Fitting a nanobody to nitrogen regulatory protein P-II

The surface this nanobody covers on P-II, a nitrogen regulatory protein from Fusobacteriaceae, includes a loop bearing a tryptophan and a proline, a short acidic helix, and a stretch near the C-terminus.

The target sequence: MEEYKLLRIICDSSLEDELVGILAGEGIEEYTIFPSLKGSWEKTKKHLDNHVWPGTDSIIFTVLEKNRCEKIIEKFKMKKESMDYYITFKILVTSVDLYLK

The starting nanobody: QVQLQESGGGLVQAGDSLRLSCAASGRTSSIVIMGWFRQAPGKEREFVAGIEAKHGITHYADFVKGRFTISRDNVKNTVYLQMNSLKPEDTAVYYCAARAFERIGGKLTLRDYWGQGTQVTVSS

A model of the two together, with the target as the first chain:
Amino acid sequence: MEEYKLLRIICDSSLEDELVGILAGEGIEEYTIFPSLKGSWEKTKKHLDNHVWPGTDSIIFTVLEKNRCEKIIEKFKMKKESMDYYITFKILVTSVDLYLK
Amino acid sequence: QVQLQESGGGLVQAGDSLRLSCAASGRTSSIVIMGWFRQAPGKEREFVAGIEAKHGITHYADFVKGRFTISRDNVKNTVYLQMNSLKPEDTAVYYCAARAFERIGGKLTLRDYWGQGTQVTVSS
């Protein structure tokens, strides 16, 4: 029995293309994007600058086999670690009880 | 690096219109959002309007109340602020600003870039 995971990535809209690129680099080409959403996930903070900019969020939504999901999560962890600022970039994973493809 | 060049400020009467322009050059593909802040004498710089590079979503400060419109020309990497129904309270130096990704010390960060400012004076 294959185990599937639902991957949701909530990100500042500026990250959308790069995160989709990471998915593509792992051969993941099926997903839905919910673009240009209002969100309240702790506004972007810049350590050296206190000017507040508005923005929107995006949600990248896909269903992956468990092992593929674990691999992509490691790529996203590496991406988060390469960034030196606060920006909305949340990764949520839940189990899927039934996936009718 | 991003460089910003404003134009279009001046002296006008209450009720008049002005159009500000801001051309971006340099690493413009790294721009996340571009727009305008203003600073009146004795006050802190405040956000006026912005447009996101992704999807073109526009944002306005509450005091704009539909009087200003931000737009962009992606070919020219230029944003415009159309300012209608100007009031003496709009008198300020208007700064074009951009927030962009930049790599510093092997890490990716967000950085603000500012133009030199253009004076808008609205007389009663």

Numbering runs sequentially along each chain, not by an antibody scheme. All structures and effects here are computed, not measured by experiment. Each mutant is made from the best design so far, the incumbent, and compared with it. Edited positions always belong to the nanobody.

We begin with I33K+E52Y+R99V+L108Y. I33 and R99 rest against target W53, E52 hydrogen-bonds to target T56, and L108 pairs its backbone with target S82 and D84. Predicted binding is greatly diminished. The mutant has no reliable modelled pose, so no single edit can be blamed.

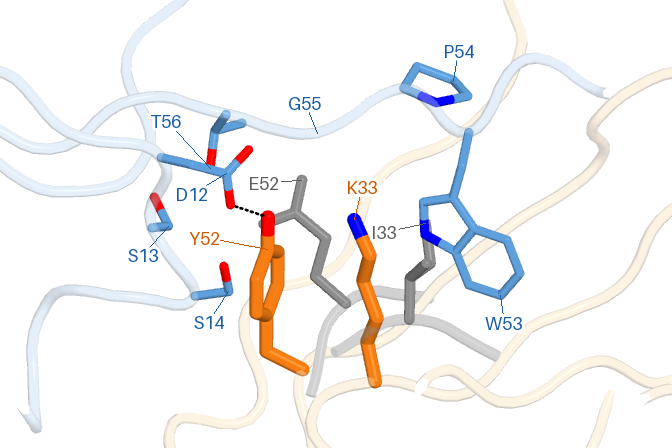
E52Y and I33K near target W53, P54 and T56, with old side chains gray, new ones orange and target residues blue. Dashes in these pictures mark polar contacts in a single prediction; some don't hold up in repeat predictions, and the text doesn't count them.

In H59G+D112E, H59 starts out against target P54 and G55, while D112 hydrogen-bonds to target W53. As a result of the pair, predicted affinity drops sharply. Again the placement is uncertain. Glycine may leave a gap, or glutamate may be too long for the bond.

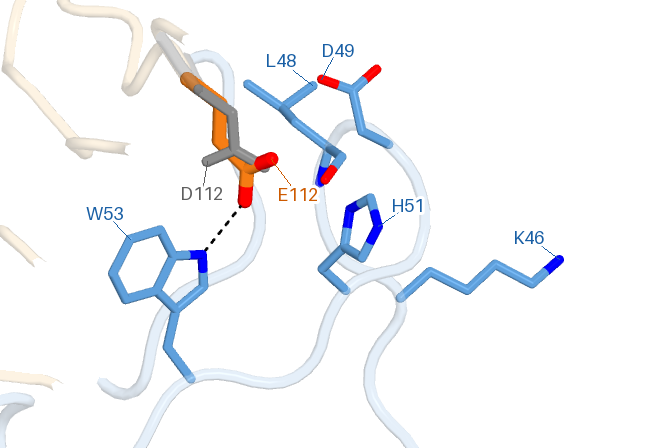
D112E near target D49, H51 and W53.

L108R+T109R changes two CDR3 neighbours: L108 lies against target M83, and T109 grazes target D84. Predicted binding moves in neither direction, and the incumbent stays. R108 keeps the backbone pairing, and R109 leans on D84. A new salt bridge from R108 to target E18 may be offset by repulsion from target K79.

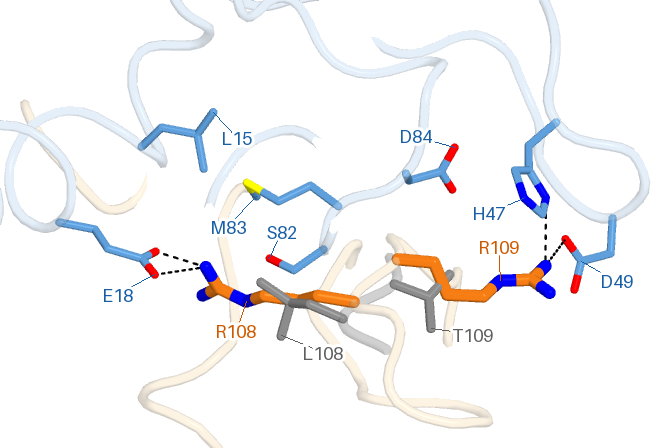
L108R and T109R near target E18, M83 and D84.

R99V+F101A shrinks R99, beside target W53, and F101, which covers target S14, L15 and I87. This is a loss for predicted binding. V99 touches target L48 and W53, but A101 has no lasting contact and the nanobody's D112 loses its bond to W53. Less buried surface is a plausible cause.

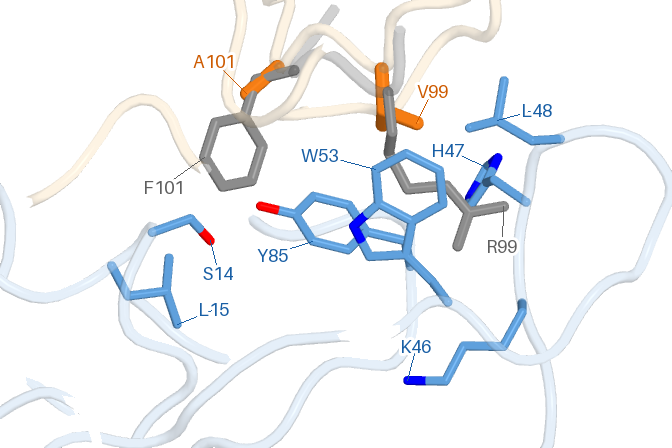
R99V and F101A near target S14, L15 and W53.

Next is V32R+T109S, with V32 against target S14 and T109 at the edge of target D84. The variant is predicted to perform better than the incumbent and replaces it. R32 forms a salt bridge with target D12, S109 hydrogen-bonds to D84, and the nanobody's L110 gains a backbone bond to target Y86. These may outweigh the lost bridge between its K54 and target E16.

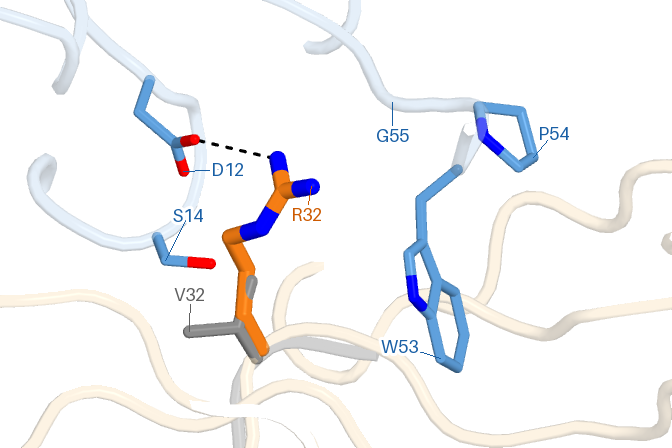
V32R near target D12 and S14.

H55Q+I57F alters CDR2, where H55 touches target P35 and hydrogen-bonds to target E16, and I57 meets target S36. The modelled interaction suffers badly. Q55 keeps the bond but leaves P35, and F57 stays on S36. Contacts also slip elsewhere, including nanobody D112 against target W53, suggesting a shifted fit.

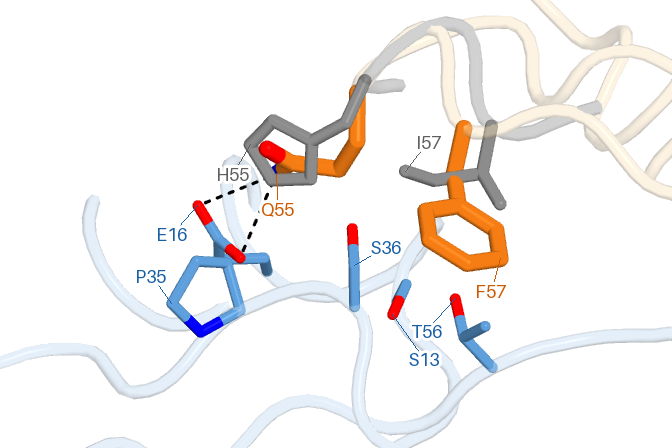
H55Q and I57F near target E16, P35 and S36.

I33T+L110D replaces two hydrophobic residues: I33 on target W53 and P54, and L110 on target Y86 and I87. Predicted binding is much diminished. T33 keeps only W53, while D110 loses the backbone bond to Y86 and merely brushes target H47 and Y85. A carboxylate probably suits this greasy patch poorly.

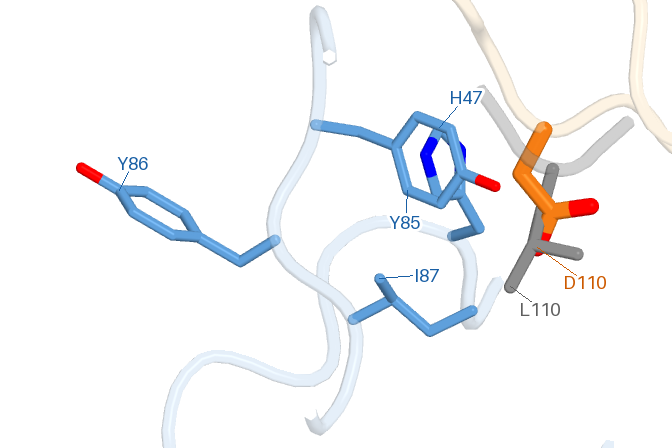
L110D near target Y85, Y86 and I87.

In I57V+T58L, I57 touches target S36 and T58 has no regular partner. Predicted affinity increases, making this the new incumbent. V57 only skims target S36 and T56, and L58 makes no lasting contact, so the contacts do not explain the gain.

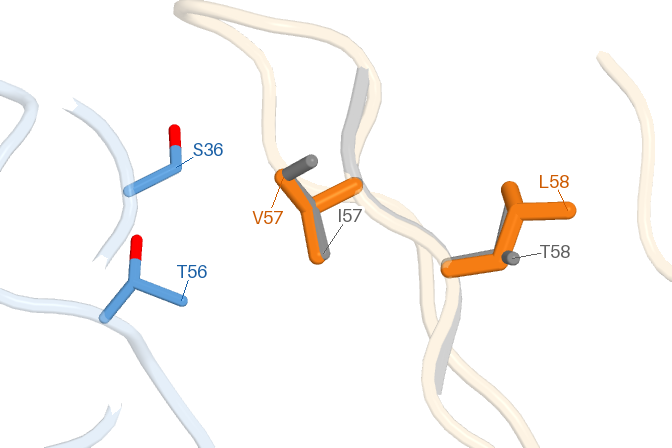
I57V and T58L near target S36 and T56.

R103Y+L110F swaps R103, close to the like charge of target K79, and L110, on target Y86 and I87. Predicted binding stays level, and neither edit is kept. Y103 hydrogen-bonds to K79 and F110 preserves leucine's contacts. The nanobody's R32 loses its bridge to target D12, perhaps cancelling any benefit.

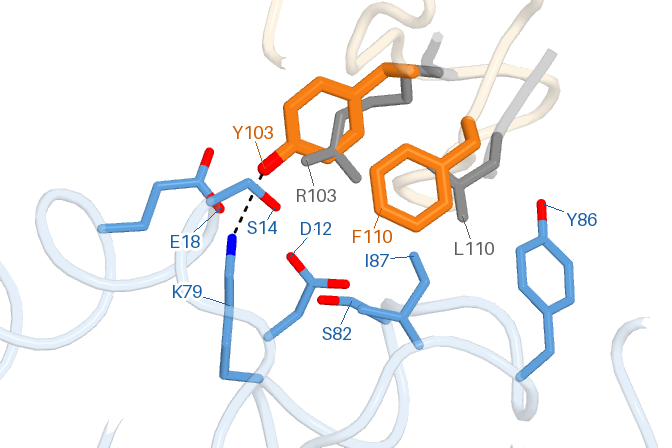
L110F and R103Y near target K79, Y86 and I87.

I33L+D112R edits two residues touching target W53; D112 also sits near the like charge of target D49. The pair is a large loss for predicted binding. R112 bridges to D49 but gives up the hydrogen bond to W53, and L33 lets go of target P54. The nanobody's bonds to target D12 and Y86 also vanish, so fit may matter more here than matching charge.

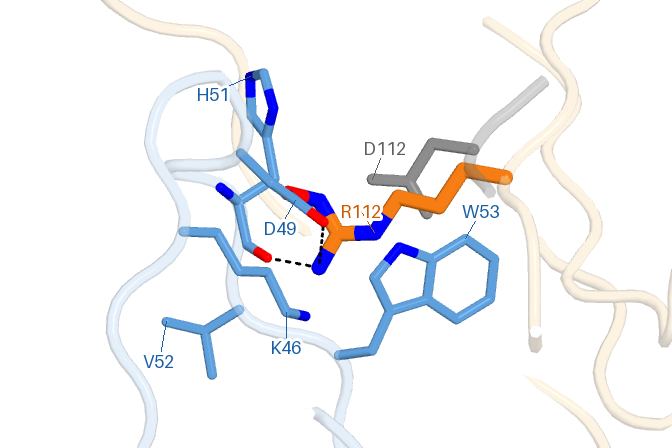
D112R near target D49, H51 and W53.

R32T+R103Y removes the arginines facing target D12 and K79. The variant is predicted to perform on par with the incumbent, which stays. T32 touches only target S14, Y103 bonds to K79, and the nanobody's K54 regains its bridge to target E16. The R32 salt bridge appears replaceable.

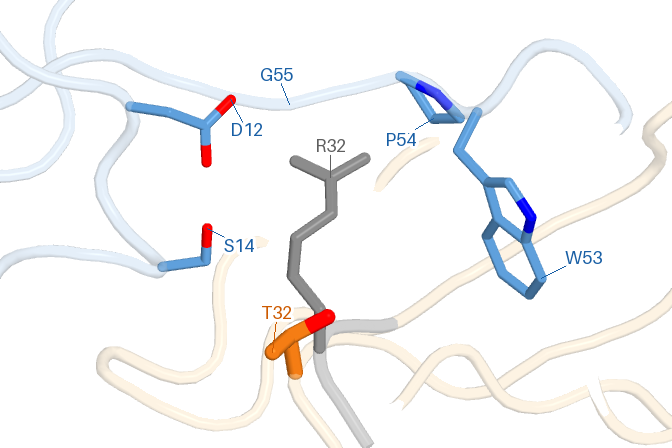
R32T near target D12 and S14.

R32T+F101L+R103Y+L110F changes those arginines along with F101, on target S14, L15 and I87, and L110, on target Y86 and I87. The modelled interaction benefits, and all four edits carry forward. Y103 now hydrogen-bonds to target E18 as well as K79, F110 holds the backbone bond to Y86, and L101 makes only light contact. The smaller leucine may let CDR3 settle, though no mutant isolates it.

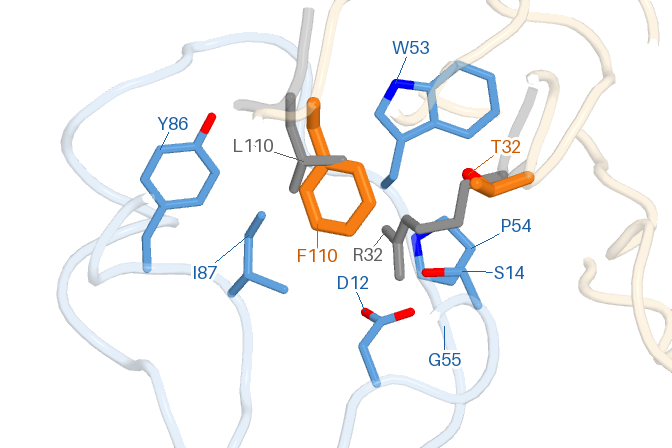
L110F and R32T near target S14, Y86 and I87.

In L101H+S109R, L101 lightly meets target S14, L15 and I87, and S109 hydrogen-bonds to target D84. Predicted binding is diminished. H101 grazes target S14 and E18, and R109 lies against D84 without the bond. Losing serine's short polar link may be part of the cost.

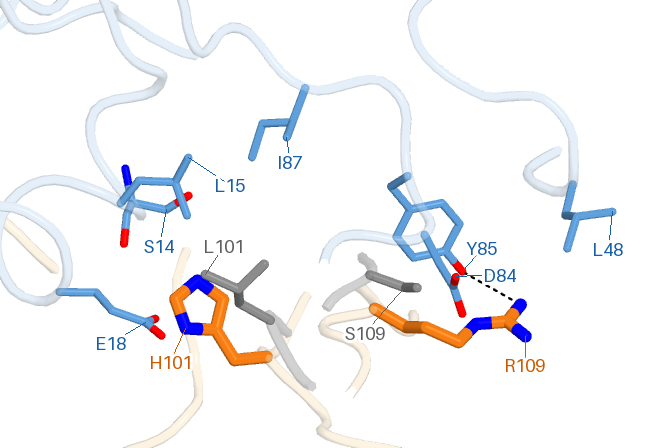
S109R and L101H near target S14, E18 and D84.

K107G+S109D replaces K107, which bonds to the backbone of target E81 and touches target M83, and S109, the partner of target D84. Predicted affinity decreases. G107 gives up both contacts and D109 sets a negative charge beside D84; either could hurt.

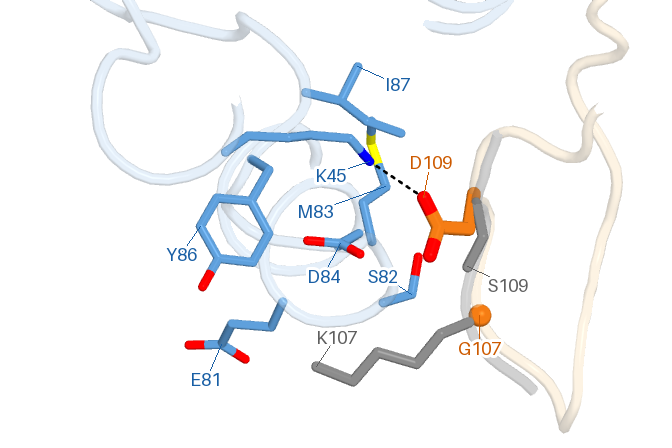
S109D and K107G near target E81, M83 and D84.

E52Y+G106T+K107S+S109R alters G106, just grazing target S82, and the residues bonded to target T56, E81 and D84. Predicted binding heads steeply downward. Y52 loses the bonds to T56, T106 has no steady partner, S107 lets go of E81, and the nanobody's L108 unpairs from D84. A salt bridge from R109 to D84 apparently cannot compensate.

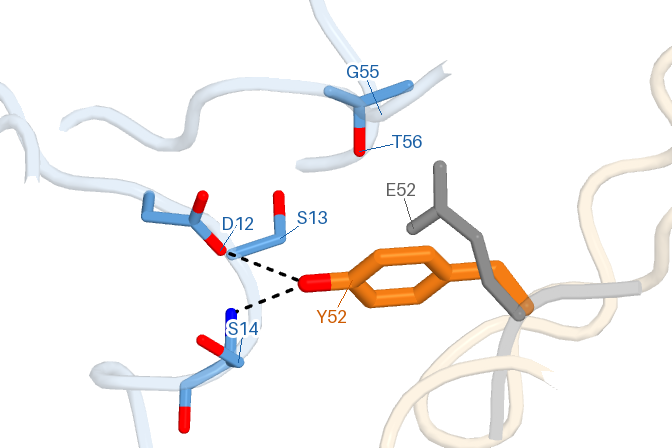
E52Y near target G55 and T56.

S109V+F110L edits S109, bonded to target D84, and F110, on target Y86 and I87. This is a loss for predicted binding. Valine has no hydroxyl to offer D84, and L110 keeps only I87. Leucine did bond to Y86 in earlier incumbents, which hints that S109 helps position its neighbour.

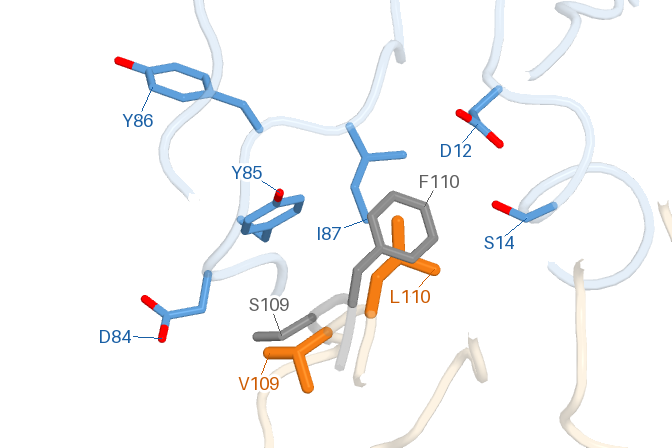
F110L and S109V near target D84, Y86 and I87.

The overall best carries V32→T, I57→V, T58→L, F101→L, R103→Y, T109→S and L110→F. It is predicted to bind far better than the start, with a confidently modelled interface.

Its sequence: QVQLQESGGGLVQAGDSLRLSCAASGRTSSITIMGWFRQAPGKEREFVAGIEAKHGVLHYADFVKGRFTISRDNVKNTVYLQMNSLKPEDTAVYYCAARALEYIGGKLSFRDYWGQGTQVTVSS

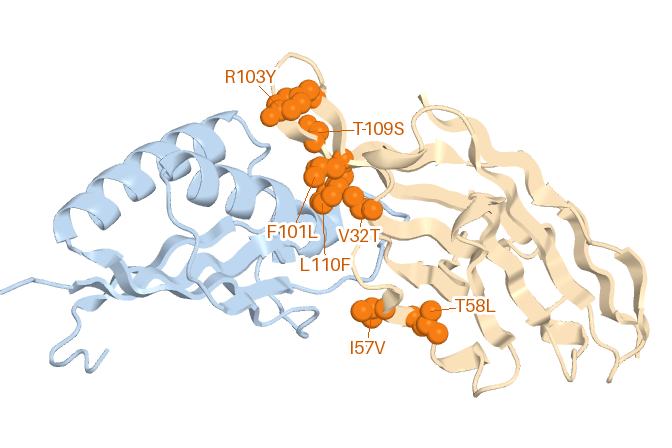
The final complex, with the target pale blue, the nanobody pale orange and side chains that differ from the start as orange spheres.

What does this target want? Since edits came in groups, the lessons are inferences. The predictions favor keeping target W53 enclosed by the nanobody's I33, F37, A97, R99 and D112, with F47 and H59 against target P54. In CDR2 they favor E52 bonded to target T56, and K54 and H55 facing the acidic helix.

In CDR3 they favor K107 reaching target E81, the backbone of L108 paired with target S82 and D84, a small hydroxyl at 109, and a hydrophobic residue at 110 over target Y86 and I87. Leucine at 101 and tyrosine at 103 suit the best combination, while position 32 accepts arginine or threonine.

The predictions argue against acids at 109 or 110, aromatic bulk at 52 or 57, longer side chains at 112, and trading a well-placed hydrogen bond for a new salt bridge.